The target was a flavin reductase-like domain-containing protein. Its site consisted mostly of loops, rich in serine and basic residues, with contributions from neighboring strands and helices.

Target sequence: MTDDLQPLTDRALLKQRFLEGMSLVAATVNVITTDGAAGRAGTTATAMSSVSADTPKPTLLVCINESSSLTPVLLGNGTFCVNVLKDNQADVADVFASRMTHKFKDKFDGADWTPGRSGQPVISGALVAFECKLVSHNQVGTHHVCIGEVVDAVLGDNGNSLIYASREYRTTVKPD

Starting minibinder, 79 residues: SNEEKLEEAKQQLIALFKKHREYIEEGGILMADELEQVNNQIWAVVDQVVELLGSEELADQFVDSYEKPDNPKFVLPKQ

Backbone model:
Amino acid sequence: MTDDLQPLTDRALLKQRFLEGMSLVAATVNVITTDGAAGRAGTTATAMSSVSADTPKPTLLVCINESSSLTPVLLGNGTFCVNVLKDNQADVADVFASRMTHKFKDKFDGADWTPGRSGQPVISGALVAFECKLVSHNQVGTHHVCIGEVVDAVLGDNGNSLIYASREYRTTVKPD
Amino acid sequence: SNEEKLEEAKQQLIALFKKHREYIEEGGILMADELEQVNNQIWAVVDQVVELLGSEELADQFVDSYEKPDNPKFVLPKQ
């Protein structure tokens, strides 16, 4: 029993186990986009969830890192789009996750997109795109939990969601 | 000199590509923001190499040669 001897080591071990555990959890792969007075930005993200459909307009959340180039632009614009990707869009996810070196200086050159009704970039072929107004955000550690009011939902053609689990892209199938 | 600046660019690229690979291994798309910061630094070096070599094609070849440790080394073409 040496838990008290190395409190920093215990925190590092917990962080390691947390990251390992979260890597096993299946999550949708999304591209969060914004465009407005503060500029245009976009980043691949998995921290997205519905919050409520019972308000006058539905709400969702996304978590964005304070160090991301997206964060000051999204907070400055007060609007954004959640582009939920299909399983055939792993290449788009890679572009916006900066997994490709020296290919696209502007990430938006690496995907097909059009402005939606709110002016936010909507990724073509996405499973669904939720155009949002930012209504609140709280910083927790290095991340902002951003609450978005959904002002439009652009449903794409049928397809399966792009999933990230066990550090790889996956798709959905019905269990047997 | 241009030779000295190219050697500095080479060493920067080797370190930046190594860091990029390390972030991918650590968390994949969960490290998107860290990968973006590395990519921005790579692009800054690419811009310097374009100016030094006077050619986007040569700069692409230079940068590609240091993307992975086993890639063939860049050799300036004879003028």
């Amino acid at each position: 029993m040496t838990d008290d001897l190395q409190p920093l080591t215990d925190r590092a071990l917990l962080k390691q186990r947390f990251l390992e555990g979260m890597s096993l959890v299946a999550a949708t792969v999304n591209v969060i986009t914004t465009d407005g007075a503060a500029g245009r930005a976009g980043t691949t993200a998995t921290a997205m969830s519905s919050v409520s459909a019972d308000t006058p307009k539905p709400t969702l959340l996304v978590c964005i890192n304070e160090s991301s180039s997206l964060t000051p632009v999204l907070l400055g614009n007060g609007t954004f789009c959640v582009n939920v990707l299909k399983d055939n869009q792993a290449d788009v996810a890679d572009v916006f996750a900066s997994r490709m070196t020296h290919k696209f200086k502007d990430k938006f050159d690496g995907a097909d997109w059009t402005p939606g009704r709110s002016g936010q970039p909507v990724i073509s072929g996405a499973l669904v795109a939720f155009e949002c107004k930012l209504v609140s955000h709280n910083q927790v550690g290095t991340h902002h939990v951003c609450i978005g009011e959904v002002v439009d939902a652009v449903l794409g053609d049928n397809g399966n969601s792009l999933i990230y689990a066990s550090r790889e892209y996956r798709t959905t199938v019905k269990p047997d | 000199s241009n030779e000295e600046k190219l050697e500095e660019a080479k060493q920067q690229l080797i370190a930046l590509f190594k860091k990029h690979r390390e972030y991918i291994e650590e968390g994949g798309i969960l490290m998107a923001d860290e990968l973006e910061q590395v990519n921005n630094q790579i692009w800054a070096v690419v811009d310097q190499v374009v100016e030094l070599l006077g050619s986007e094609e040569l700069a692409d070849q230079f940068v590609d040669s240091y993307e992975k440790p086993d890639n063939p080394k860049f050799v300036l073409p004879k003028q």

All three binder helices met the target stretch from Ala97 to Lys107. Helix 2 also reached target Asn65, Ser68 and Ser69, while the loop preceding it lay against target Tyr164 and Tyr169. Every structure was predicted, and every binding outcome was inferred from those predictions rather than measured.

## Mutant 1: position 24

With isoleucine 24 changed to leucine, the binder was predicted to bind about as tightly as the starting design. This helix 1 residue went from grazing target Arg99 to packing against it, and binder Ile29 also gained contact with that arginine. The added packing brought no evident benefit, and the starting design remained the running best.

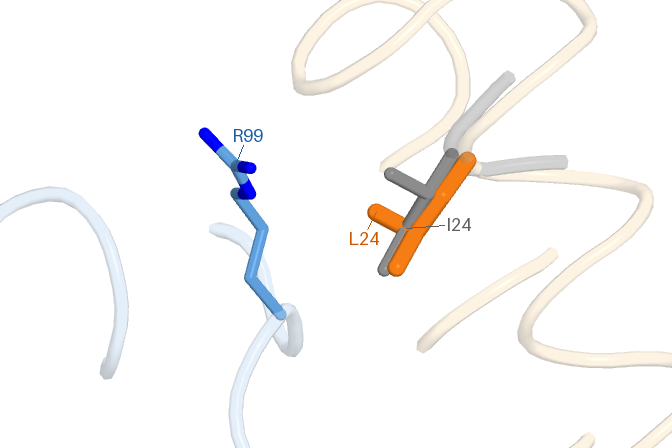
Binder isoleucine 24 (gray) to leucine (orange), beside target Arg99 (blue). Dashes in these pictures mark polar contacts in a single prediction; the text goes by what most predictions agree on, which may be fewer bonds.

## Mutant 2: positions 32 and 43

Much weaker binding was computed for alanine 32 to aspartate together with tryptophan 43 to aspartate. In helix 2, Ala32 had rested on target Ala97, and Trp43 had covered target His102 through Lys105. The mutant could not be placed reliably. Putting carboxylates at two packing positions probably cost nonpolar contact, but their effects were not separated.

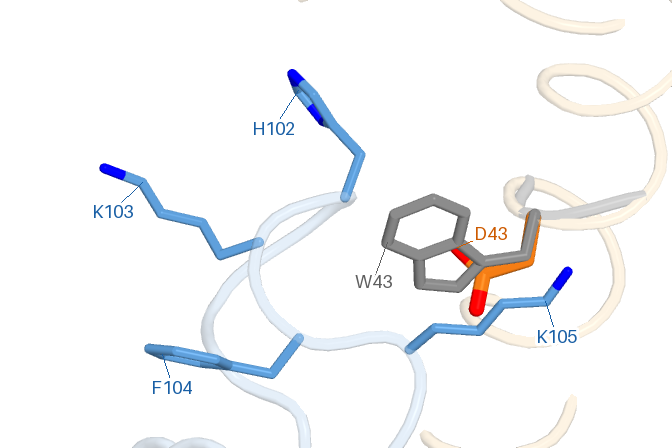
Tryptophan 43 to aspartate, overlaid on the earlier pose, with target His102, Lys103, Phe104 and Lys105.

## Mutant 3: positions 20 and 29

Histidine 20 was changed to aspartate and isoleucine 29 to leucine, and the predicted outcome was a large decline in binding. His20, in helix 1, had hydrogen-bonded to the target Ser98 backbone and packed against Arg99 and Thr101; aspartate only brushed Thr101. In the binder loop, Leu29 exchanged target Ala97 for Thr44. Binder Phe17 and Leu35 also lost their packing, suggesting a wider loosening.

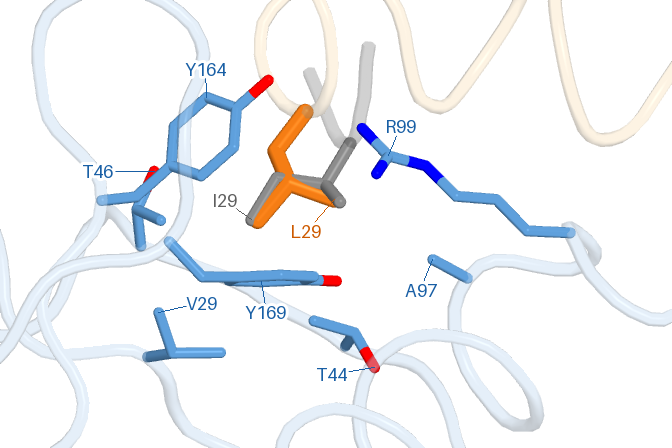
Isoleucine 29 to leucine, among target Val29, Thr44, Ala97, Tyr164 and Tyr169.

## Mutant 4: position 36

Glutamate 36 to tyrosine was expected to weaken binding. From helix 2, the glutamate had formed a hydrogen bond with target Ser69 and a salt bridge with Lys107. Tyrosine lay against both but made neither bond, suggesting that a neutral ring was a poor substitute for a carboxylate between these polar partners.

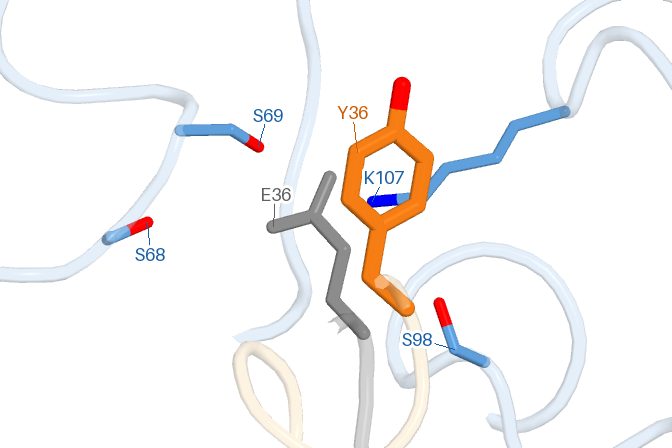
Glutamate 36 to tyrosine, near target Ser69 and Lys107.

## Mutant 5: positions 20 and 26

With histidine 20 changed to phenylalanine and glutamate 26 to serine, the binder was modelled as binding far more loosely. Phenylalanine preserved packing against target Arg99 and Thr101 but, having no ring nitrogen, lost the hydrogen bond to Ser98. At the end of helix 1, residue 26 lost its backbone bond to target Arg167. Binder Asn39 also traded its bond to target Met100 for one to Thr101.

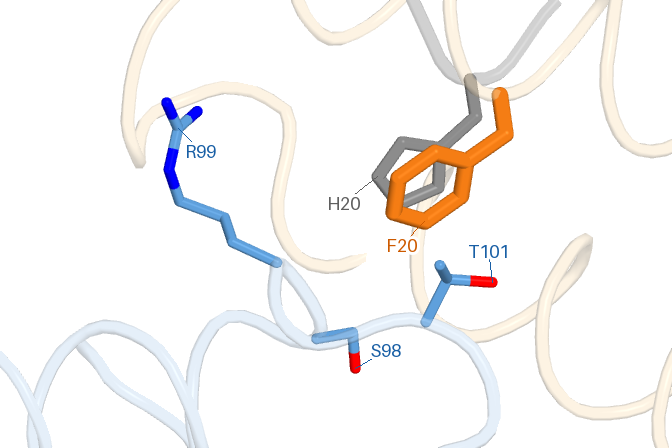
Histidine 20 to phenylalanine, with target Ser98, Arg99 and Thr101.

## Mutant 6: position 29

Essentially unaltered binding was computed for isoleucine 29 to leucine alone, and the change was not kept. Leucine again exchanged target Ala97 for Thr44, retaining contact with target Val29, Tyr164 and Tyr169 and the backbone bond to Tyr164. This tolerance implicated binder Asp20 in the decline of mutant 3.

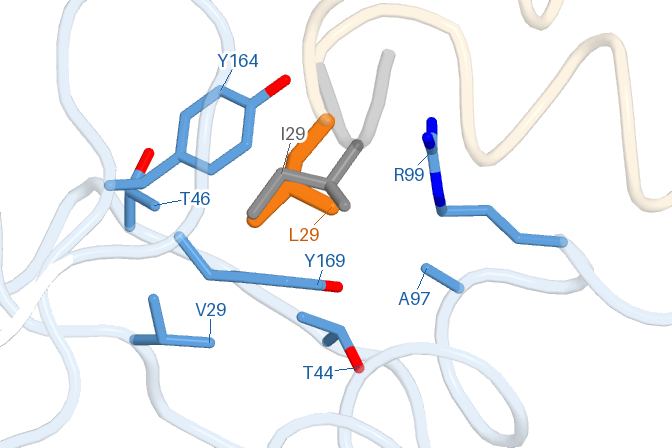
Isoleucine 29 to leucine, with target Val29, Thr44, Ala97, Tyr164 and Tyr169.

## Mutant 7: positions 20 and 26

Histidine 20 was changed to phenylalanine and glutamate 26 to aspartate, and predicted binding declined sharply. Unlike serine, Asp26 kept the backbone bond to target Arg167. Phe20 again lacked the bond to target Ser98, and binder Asn39 again lost target Met100. These shared losses suggested that histidine's polar ring mattered, although phenylalanine was never tested alone.

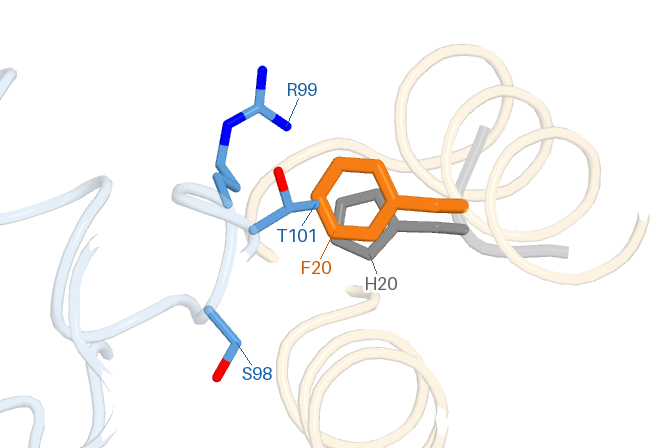
Histidine 20 to phenylalanine, beside target Ser98, Arg99 and Thr101.

## Mutant 8: position 63

There was reason to expect weaker binding from valine 63 to arginine. This helix 3 position still touched target His102 and gained a hydrogen bond to the Thr101 backbone. However, binder Phe17, Asn39 and Trp43 lost contacts with target His102, Met100 and Lys103, respectively. The long, charged side chain may have disturbed the fit around this basic target loop.

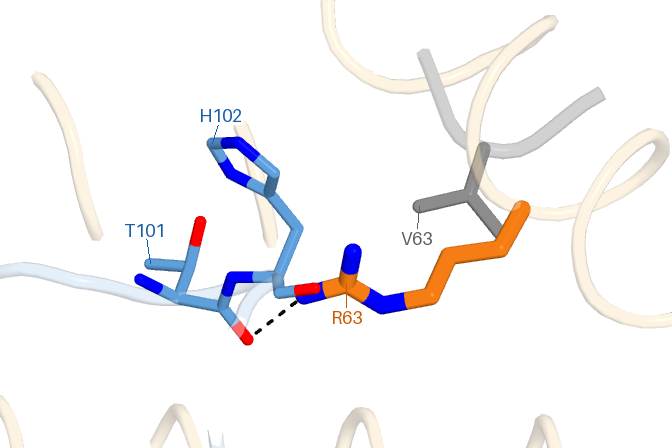
Valine 63 to arginine, with target Thr101 and His102.

## Mutant 9: position 33

With aspartate 33 changed to tyrosine, the binder was predicted to bind much like the running best, which was retained. Aspartate, in helix 2, had touched target Asn65 and hydrogen-bonded to Ser68; tyrosine lay against Asn65 and Ser67. Either the lost bond mattered little or gains offset it, such as a backbone bond from binder Gly27 to target Tyr164.

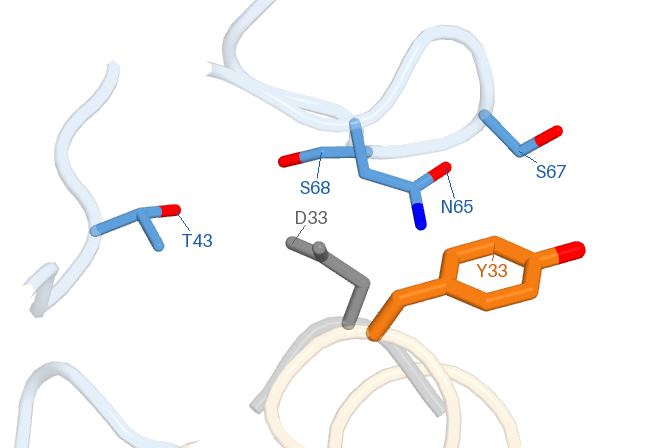
Aspartate 33 to tyrosine, near target Asn65, Ser67 and Ser68.

## Mutant 10: positions 28 and 35

Far weaker binding was computed for glycine 28 to isoleucine with leucine 35 to glutamine. Gly28, in the binder loop, had only skimmed target Arg99 and Tyr164, while Leu35 in helix 2 had rested against target Ser98. No dependable pose emerged. A branched residue may have restricted the loop, or the polar amide may have spoiled the helix's packing.

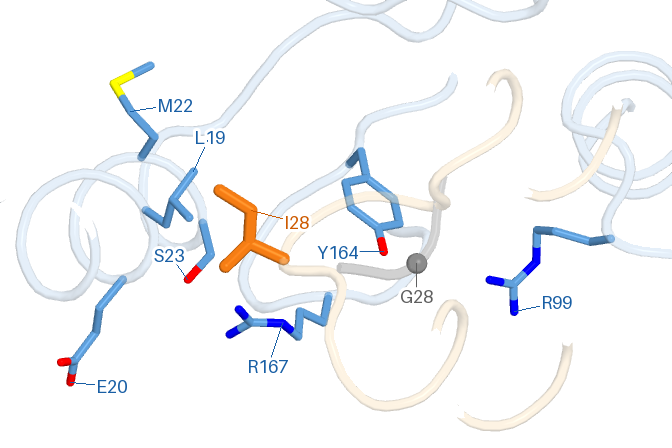
Glycine 28 to isoleucine, overlaid on the earlier pose, with target residues including Arg99 and Tyr164.

## Mutant 11: positions 25 and 36

Glutamate 25 was changed to valine and glutamate 36 to tyrosine, and the modelled outcome was a decline in binding. Position 25, in helix 1, gave up only a marginal contact with target Arg167. Tyr36 again lacked the bonds to target Ser69 and Lys107 and, judging from mutant 4, could account for the result.

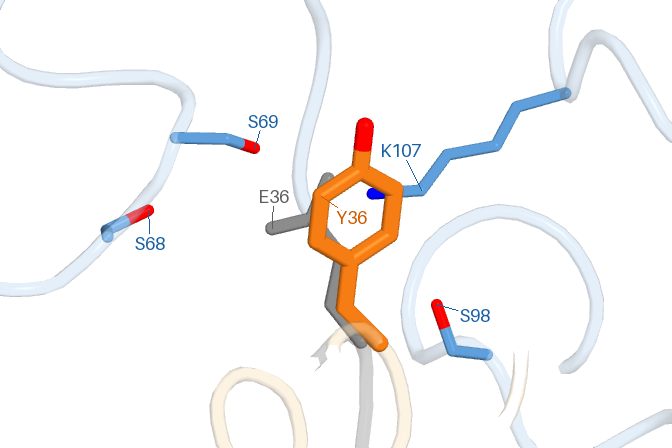
Glutamate 36 to tyrosine, with target Ser68, Ser69, Ser98 and Lys107.

## Mutant 12: position 29

Isoleucine 29 to asparagine was expected to strengthen binding, and this mutant became the running best. Isoleucine had packed against target Val29, Ala97, Tyr164 and Tyr169 and made a backbone bond to Tyr164, whereas asparagine merely grazed Tyr164. Meanwhile, binder Leu30 gained packing and a backbone hydrogen bond with target Arg99, which binder Ile24 now also pressed against. Because residue 29 itself lost contacts, the benefit plausibly came from a rearranged loop, favored by a polar residue less inclined to burial than isoleucine or leucine.

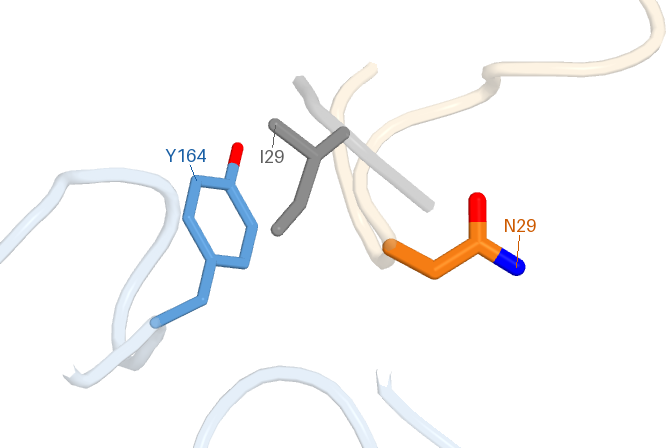
Isoleucine 29 to asparagine, with the earlier binder overlaid on the new pose beside target Tyr164.

## Mutant 13: positions 29 and 33

With asparagine 29 changed to arginine and aspartate 33 to serine, the binder was predicted to bind more tightly, and both changes were carried forward. Arg29 made only glancing contact with target Leu19, Arg99 and Tyr164. Asp33 had by then been hydrogen-bonded to target Asn65 and Ser68; serine stayed against Asn65 and bonded to Ser67 instead. A small hydroxyl may have suited this polar patch, but the contacts did not reveal which change helped.

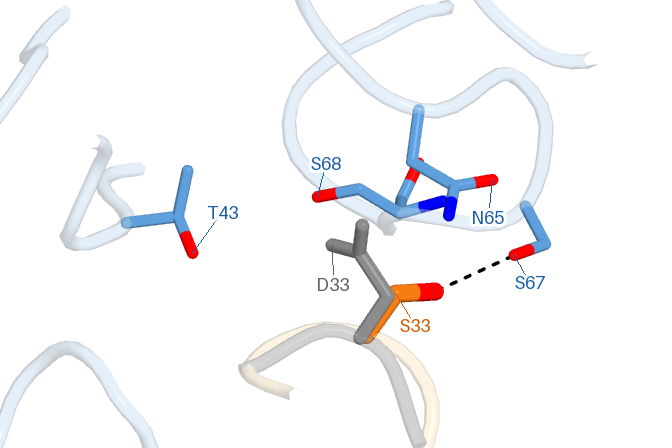
Aspartate 33 to serine, with target Asn65, Ser67 and Ser68.

## Mutant 14: position 30

Weaker binding was computed for leucine 30 to asparagine. In the new running best, this loop leucine packed against target Arg99, Tyr164 and Tyr169, with a backbone bond to Arg99. Asparagine lost all of these and scarcely reached target Leu19. New bonds from binder Arg29 to the target backbone at Met22 and Val25 apparently could not replace a hydrophobic side chain against the tyrosines.

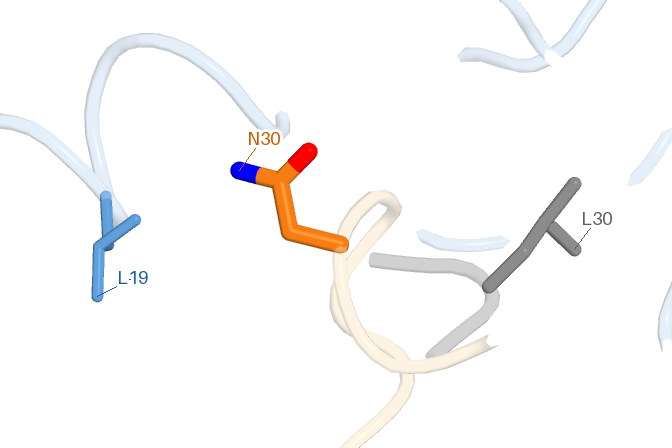
Leucine 30 to asparagine, with the earlier binder overlaid on the new pose near target Leu19.

## Mutant 15: position 39

Asparagine 39 was changed to histidine, and the predicted outcome was a steep decline in binding. From helix 2, asparagine had hydrogen-bonded to the target backbone at both Ser98 and Met100. Histidine lay against Ser98 and Thr101 and bonded to the Thr101 backbone instead. The bulkier ring probably could not reproduce the amide's bridging geometry.

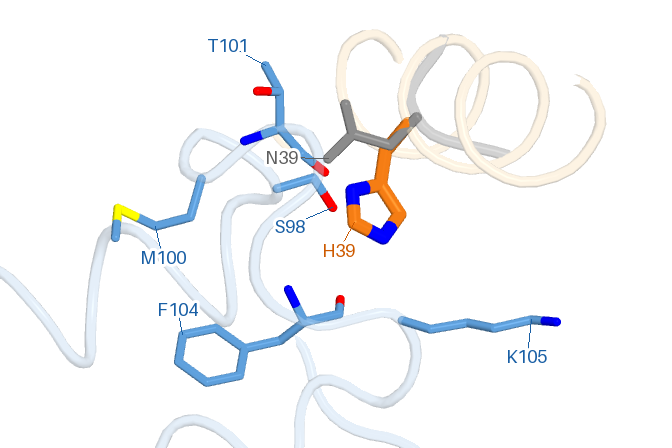
Asparagine 39 to histidine, with target Ser98, Met100 and Thr101.

## Mutant 16: positions 43 and 67

There was reason to expect much weaker binding from tryptophan 43 to aspartate with glutamate 67 to tyrosine. Trp43 had spanned target His102 through Lys105, while Glu67 in helix 3 had bonded to target Thr101 and touched His102. As with mutant 2, the pose was uncertain. The shared loss of the broad indole ring was a likely cause, though never isolated.

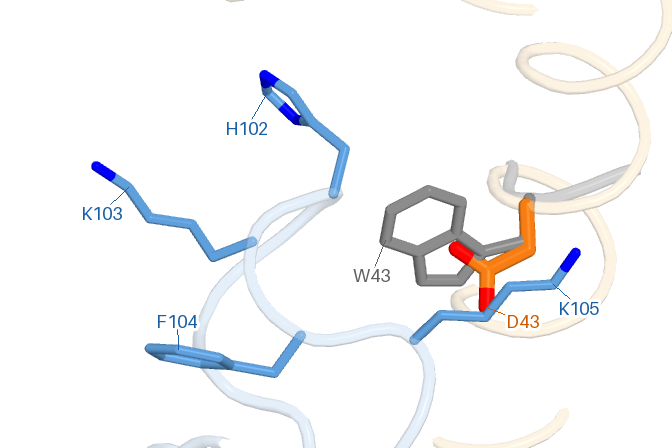
Tryptophan 43 to aspartate, superimposed on the earlier pose, beside target His102 through Lys105.

## Mutant 17: positions 30 and 36

With leucine 30 and glutamate 36 each changed to alanine, the binder was predicted to bind far more loosely. No trustworthy placement was obtained. Methyl groups presumably could replace neither leucine's packing against the target tyrosines nor glutamate's bonds to target Ser69 and Lys107, in keeping with the earlier sensitivity of both positions.

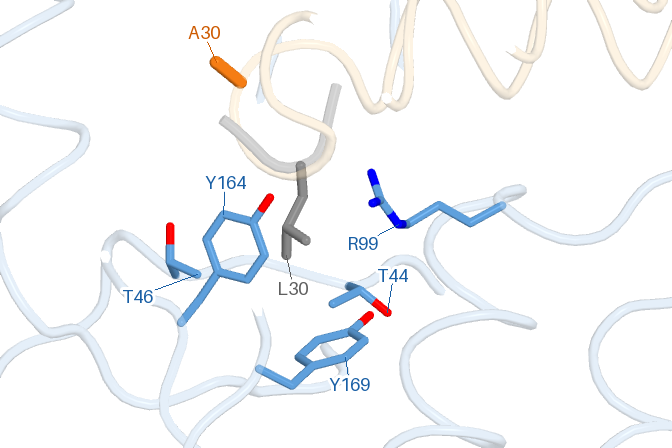
Leucine 30 to alanine, overlaid on the earlier pose, with target Arg99, Tyr164 and Tyr169.

## Mutant 18: positions 26 and 36

Much weaker binding was computed for glutamate 26 to aspartate with glutamate 36 to aspartate. Asp26 lost its backbone bond to target Arg167. Asp36 kept the bonds to target Ser69 and Lys107 and added one to Ser98, but binder Asn39 lost target Met100. Reaching the same partners with a shorter side chain may have shifted helix 2, although the contacts did not fully explain so large a drop.

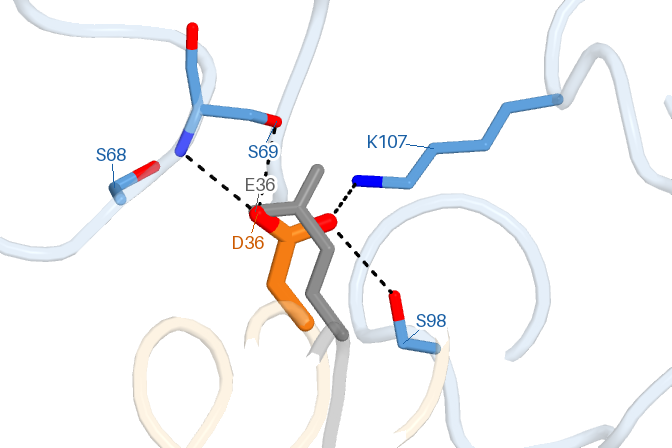
Glutamate 36 to aspartate, with target Ser69, Ser98 and Lys107.

## What the predictions favored

Mutant 13 was the best design overall, with stronger predicted binding than the start. Its net changes were isoleucine 29 to arginine and aspartate 33 to serine.

Final sequence: SNEEKLEEAKQQLIALFKKHREYIEEGGRLMASELEQVNNQIWAVVDQVVELLGSEELADQFVDSYEKPDNPKFVLPKQ

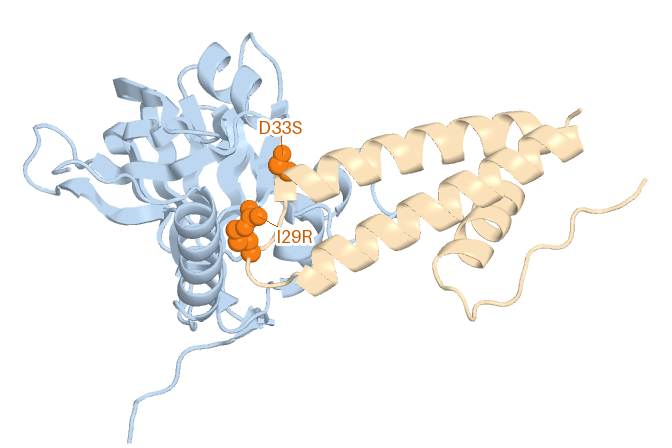
The final complex, with the target pale blue, the binder pale orange and the changed side chains, Arg29 and Ser33, as orange spheres.

The predictions favored a binder that hydrogen-bonded to the target backbone at Ser98 and Met100 through Asn39, met target Ser69 and Lys107 with the carboxylate of Glu36, and set hydrophobic Leu30 against target Arg99, Tyr164 and Tyr169. Single changes supported each of these. Paired changes also pointed to a hydrogen-bonding histidine at binder position 20 and a large aromatic side chain at 43. A polar residue was preferred at 29, while 33 accepted varied side chains, with serine alongside Arg29 in the best design.

The predictions disfavored tyrosine at binder position 36, histidine at 39, asparagine at 30 and arginine in place of compact Val63. They also disfavored combinations that removed His20 or Trp43, replaced both Gly28 and Leu35, or shortened both Glu26 and Glu36. New contacts were no guarantee of improvement: every mutant that lost the bond from binder Asn39 to target Met100 was predicted to bind more weakly, whatever it gained elsewhere.